A phenylalanine on the last helix of the target, an HxlR family DNA-binding transcriptional regulator from Methanococcus maripaludis, sat in the middle of the site, on a nonpolar face beside the C-terminal strand. All structures and outcomes here were computed, and none was measured.

Target sequence: MILKVLSKKNMKEILELLYKHDELYFSQFLQKLGLNHNTISRVLNELIDLEMVSKREDDTGGHKLSKTYYKITEKGKKVIIFYELESVFEDLKPDQKIVYQIVSK

Starting binder: QLYLILRIESPDGAEIFVFSFSPKAKKFAKRVNKLISKISKASKKNQKKKMKKYIREILDLFALLLLLDDDQ

Predicted starting complex, target first:
């Protein structure tokens, strides 16, 4: 269940963008991604529901306008680690060998 | 803490990855070890369907382990 949600391309793109930039306001997603407004809004809301992204309102930008800023959470950062694990295992070639060690402290 | 140290060896050299998990993941260490062994075995035998199956299984496990919360 959760792996299916995490594997959605648009979710990965948005979460990785937030990991790179720490914090973005909504229009920056439009500027940086080739996705439409509705797609970005839907994915951000899903990430917020999953507690992988948090949002805050900032009204320091003017009298009538506030910007909504989006930030990756600690839970979201763990999902970034999962994407790295996913890449390692899915990119394995037949001429590559896995040598591994599991250590507990 | 539970650490997974992966060394991916290819003809051109090796890459090393270190992943840290919650201490609660310790009880899953045997399952992780077993799945990695199955992936390695399937890769050596060029069993593409089995390899894909086991990779999906270990990724499901990794997702669970990374989202474990010690403090709730």
């Amino acid at each position: 269940m959760i792996l299916k949600v995490l594997s959605k391309k648009n979710m990965k793109e948005i979460l990785e963008l937030l990991y790179k930039h720490d914090e973005l306001y909504f229009s920056q997603f439009l500027q940086k991604l080739g996705l439409n407004h509705n797609t970005i809004s839907r994915v951000l809301n899903e990430l917020i529901d999953l507690e992988m992204v948090s949002k805050r309102e900032d009204d320091t930008g003017g009298h009538k306008l506030s910007k909504t800023y989006y930030k990756i959470t600690e839970k979201g950062k763990k999902v970034i680690i999962f994407y790295e694990l996913e890449s390692v295992f899915e990119d394995l070639k037949p001429d590559q060998k896995i040598v591994y060690q599991i250590v507990s402290k | 803490q539970l650490y997974l140290i992966l060394r991916i060896e290819s003809p051109d050299g090796a890459e090393i990855f270190v992943f840290s998990f919650s201490p609660k993941a310790k009880k899953f260490a045997k399952r992780v070890n077993k799945l990695i062994s199955k992936i390695s075995k399937a890769s050596k035998k060029n069993q593409k369907k089995k390899m894909k199956k086991y990779i999906r299984e270990i990724l499901d496990l990794f997702a669970l382990l990374l989202l474990l919360d010690d403090d709730q």

That phenylalanine, target F89, was surrounded by binder L6, I39, I55, I58 and F62. The binder's first strand paired with target K97 to K105, while its second strand and second helix covered the target helix. Each step made substitutions in the baseline, the best binder so far.

In step 1, N33W+L67Y was predicted to be harmless but no improvement, so the baseline stayed. On the first helix, tryptophan kept packing and hydrogen bonding with target Y100, though the backbone hydrogen bond went. At the end of the second helix, tyrosine only grazed target K75, suggesting that leucine's contact there was dispensable.

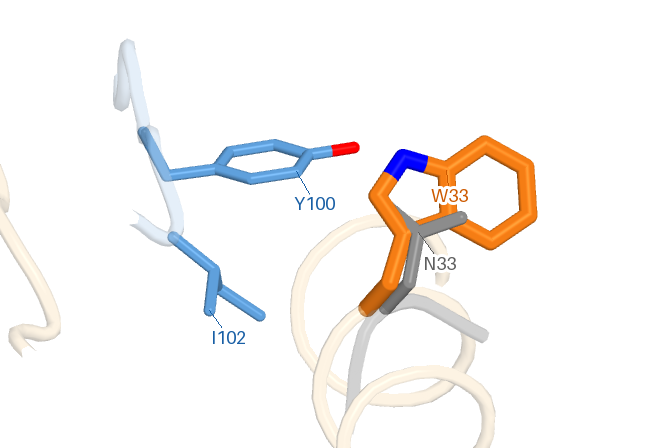
N33W beside target Y100 and I102, with the old side chain gray, the new one orange and target residues blue. These views use one predicted model apiece and draw its polar contacts as dashes; the text goes by what most predictions agree on, which may be fewer bonds.

Step 2, Y3R+I5M+S10T+I39W, was predicted to be harmful. The strands stayed paired, but the new arginine lay near target K105, where like charges may have repelled. The bulky tryptophan also left target F89 for L92 and I98, so the cause was not isolated.

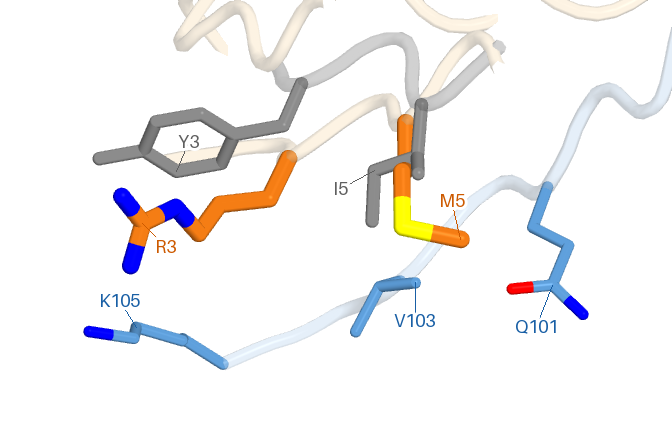
Y3R and I5M with target Q101, V103 and K105.

R7K+E9D+L66T+L67A, step 3, was predicted to be very harmful. The shorter aspartate lost its packing against target V99, and the smaller residues at 66 and 67 let go of target I81, F82 and K75. Uncovering that stretch of target helix was a plausible cost.

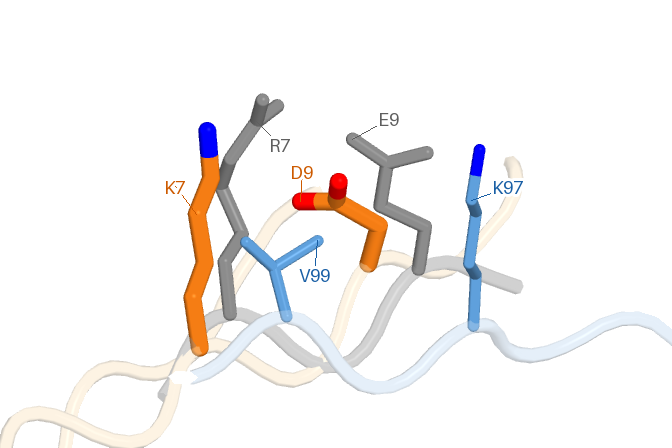
E9D and R7K with target K97 and V99.

For step 4, L6N+R7Y+S43Q+L59I, the prediction was severely harmful. No reliable placement of the binder emerged, leaving the new contacts unknown. Binder L6 had rested on target F89, and binder L59 on target F82, E86 and E90. A polar asparagine may have suited the aromatic surface poorly.

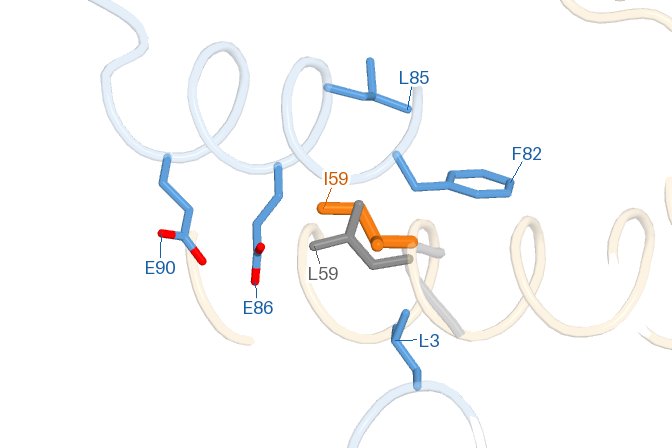
L59I with target L3, F82, L85, E86 and E90.

Step 5 brought Y3F+E9K+M51A+L66E, predicted to be very harmful. Alanine gave up methionine's contact with target L92, lysine lost target V99, and glutamate abandoned target I81 and F82 without forming a salt bridge to nearby target K78. The phenylalanine's new packing against target K105 apparently could not compensate.

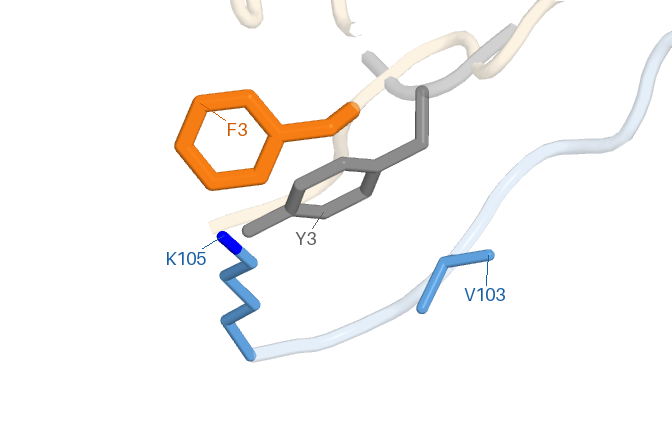
Y3F with target V103 and K105, the old binder laid onto the new pose.

In step 6, I5V+S10G+M51I+F62M was predicted to be highly harmful. The complex was too uncertain to read. Binder S10, M51 and F62 had touched target Q96, L92 and the L85/F89 patch respectively, so several parts of the interface were at risk together.

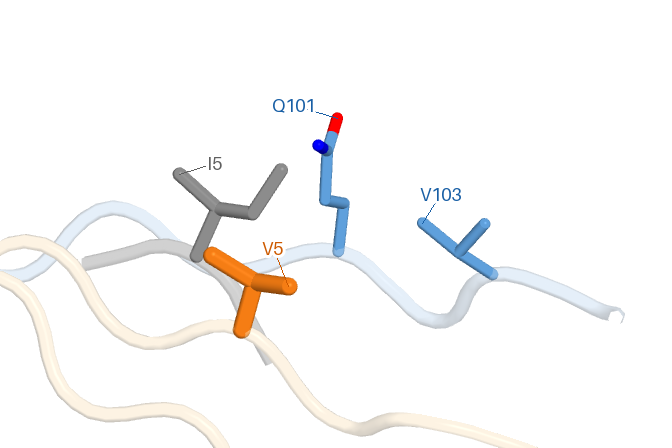
I5V with target Q101 and V103.

The first-strand pair I8F+E9M, step 7, came out as harmful in the prediction. The ring reached target L85 and F89 while binder L6 lost F89, as though the larger residue had crowded its neighbor. Methionine kept the backbone pairing but leaned on target K97 instead of V99.

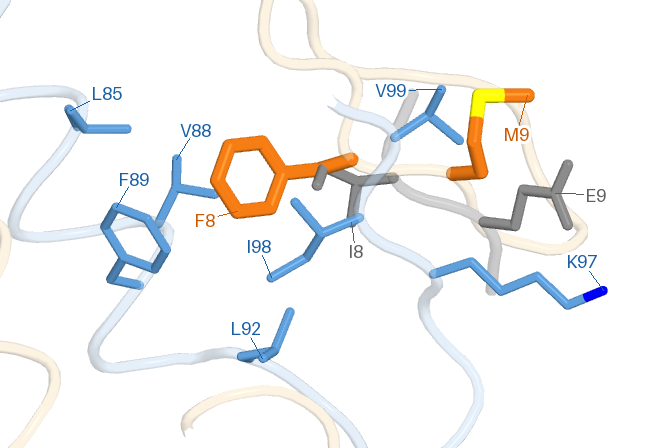
I8F and E9M with target L85, V88, F89, L92, K97, I98 and V99.

Step 8, I55N+F62I on the second helix, was predicted to be harmless, roughly level with the baseline, and was not kept. Asparagine still lay against target F89 and added a hydrogen bond to target Y100. That may have offset the retreat of position 62 from target L85 and F89.

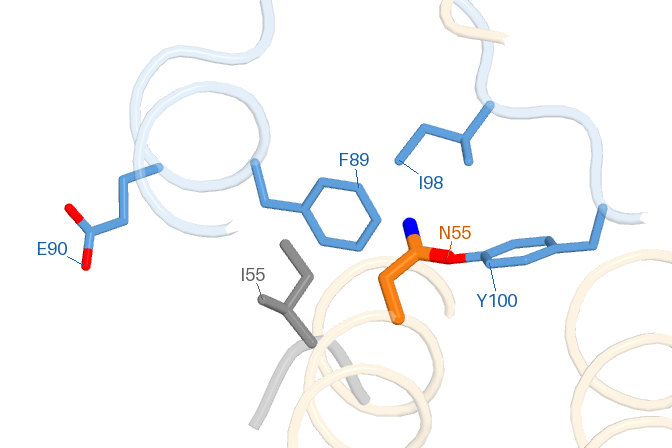
I55N with target F89, E90, I98 and Y100.

D12S+D60E, step 9, was predicted to be helpful and became the baseline. Loop position 12 had no lasting target contact before or after, and glutamate on the second helix lay against target L3 just as aspartate had. The contacts did not explain the gain.

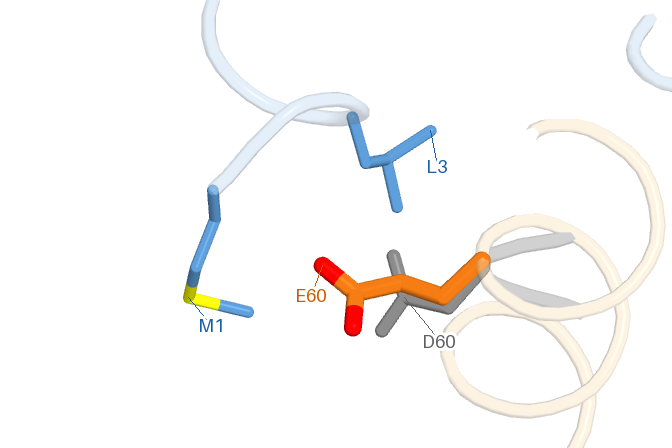
D60E with target M1 and L3.

In step 10, F62M+L67I was predicted to be very harmful. Methionine only brushed target F82 and L85, whereas the ring had covered L85 and F89, and isoleucine kept target I2 but lost K75. Similar losses had been tolerated in steps 1 and 8, so neither alone accounted for so large a drop.

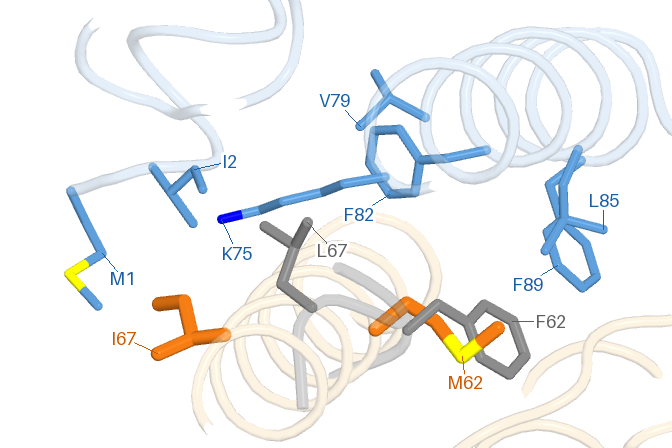
L67I and F62M with target I2, K75, V79, F82, L85 and F89.

The prediction for step 11, R56H+L67K, was harmful. Position 56 remained at the fringe, near target L3. Lysine lost leucine's contacts with target I2 and K75, perhaps because a positive charge fitted badly beside a nonpolar residue and another lysine. Binder A63 and L66 also shed packing.

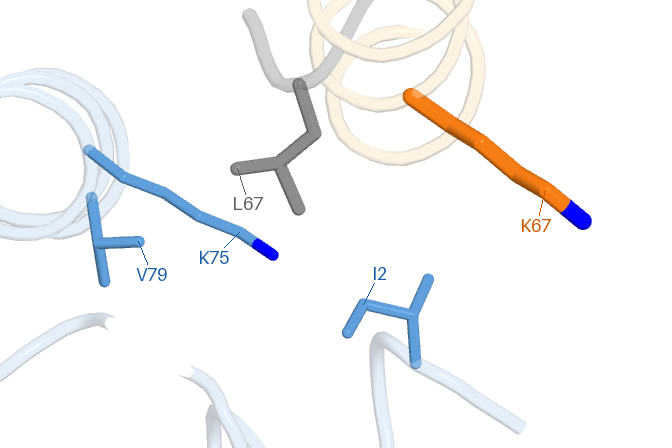
L67K with target I2, K75 and V79.

Step 12 combined I5V+L6F+R7H+F62Y and was predicted to be severely harmful. The binder could not be positioned with confidence. Its L6 and F62 had both met target F89, so enlarging both may have overfilled that space, though no contacts could confirm this.

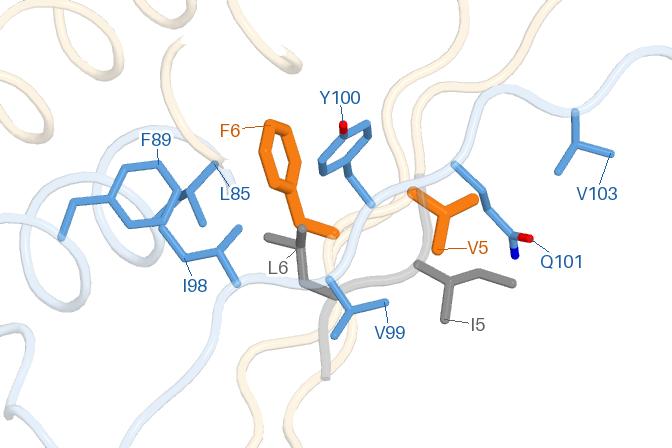
L6F and I5V with target L85, F89, I98 to Q101, and V103.

In step 13, Y3F+N33D+K52R+L67I was predicted to be helpful, and all four substitutions were carried forward. Isoleucine traded target I2 and K75 for the nonpolar V79 and F82, a good chemical match. Aspartate preserved the hydrogen bonding to target Y100 and shifted its packing to I102. Phenylalanine kept the backbone pairing with target V103, and position 52 stayed off the interface. No single substitution could be credited, particularly as L67I had sat differently in step 10.

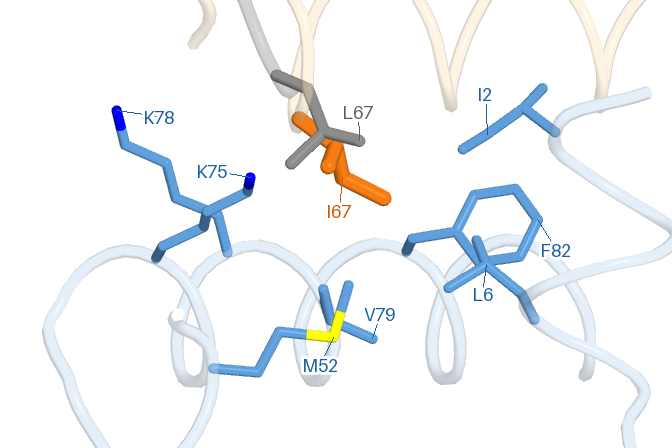
L67I with target I2, L6, M52, K75, K78, V79 and F82.

I8V+L66F, step 14, was predicted to be very harmful. Isoleucine had nestled among target V88, L92, Q96 and I98, and valine, one carbon smaller, scarcely reached that pocket. The phenylalanine held target F82 but lost I81. Either change could have loosened the fit.

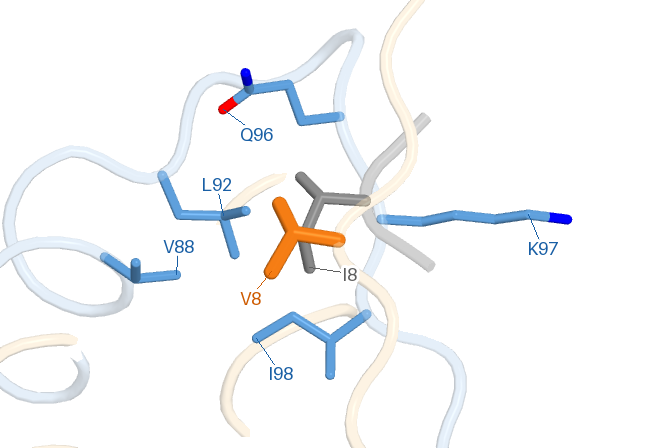
I8V with target V88, L92, Q96, K97 and I98.

Step 15, I5V+I8V+S37A+I55G, was computed to be highly harmful. Valine at 8 retained only target V88, and glycine removed the side chain that had covered target F89. Position 5 lost its packing against target Q101, and position 37 its faint contact with Y100. An underfilled interface seemed the likeliest reason.

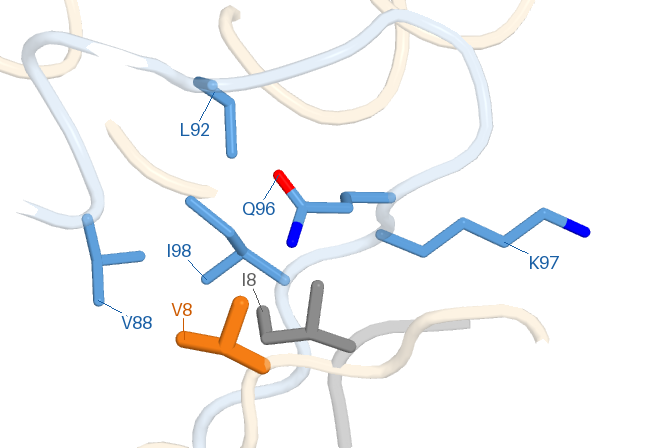
I8V among target V88, L92, Q96, K97 and I98.

In step 16, L6V+R7K+E9D+V32R was predicted to be severely harmful. No trustworthy complex resulted. The replaced residues had lain against target F89, V99 and I102, all nonpolar, so shorter side chains at 6 and 9 and a long charged one at 32 were each suspect.

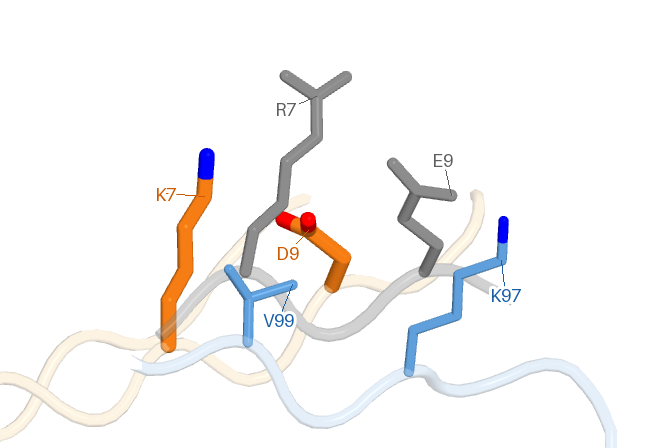
E9D and R7K beside target K97 and V99.

Step 17, I8L+F19Y, was predicted to be harmless, with no clear gain, and was not adopted. Leucine held target L92 and I98 while releasing V88 and Q96. On the second strand, tyrosine kept the ring's packing against target I81, E84 and L85 and added a hydrogen bond to E84, possibly balancing that loss.

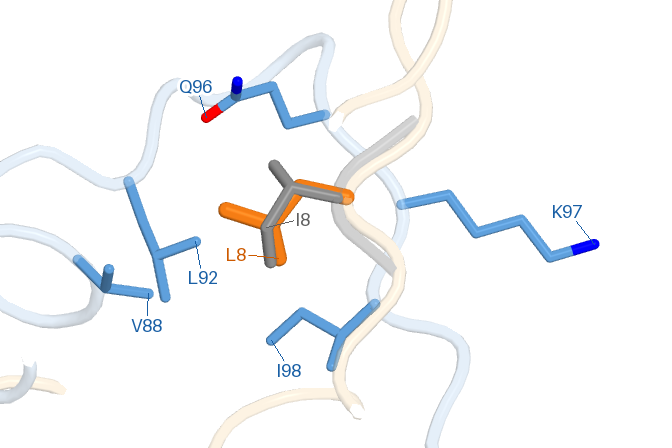
I8L with target V88, L92, Q96, K97 and I98.

The best design was the baseline from step 13, carrying Y3F+D12S+N33D+K52R+D60E+L67I. It was predicted to be far better than the start, with a confidently modelled interface.

Final binder: QLFLILRIESPSGAEIFVFSFSPKAKKFAKRVDKLISKISKASKKNQKKKMRKYIREILELFALLLILDDDQ

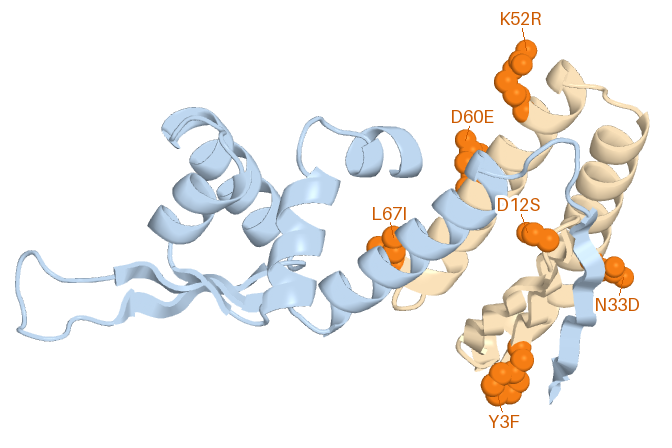
The whole final complex, with the target pale blue, the binder pale orange and side chains that differ from the start as orange spheres.

The predictions favored a binder whose first strand paired with target K97 to K105 and whose nonpolar side chains covered the target helix from V79 to L92. Binder position 8 did best with isoleucine or leucine, reaching target L92 and I98. Around target F89, the best binder kept L6, I39, I55 and F62, although I55N+F62I was tolerated. Further along, it had an aromatic ring at 19 over target I81 and L85, and aliphatic residues at 59, 66 and 67 around target F82. At binder position 33, asparagine, aspartate and tryptophan were all accepted, each hydrogen bonding to target Y100.

Because substitutions always came in groups, the warnings were provisional. The predictions disfavored binders with valine or phenylalanine at 8, methionine or tyrosine at 62, any tested replacement of L6 or L66, alanine or lysine at 67, or arginine at 3 beside target K105. Every set that altered binder I5, R7 or E9 also fared worse, even where the strand pairing survived.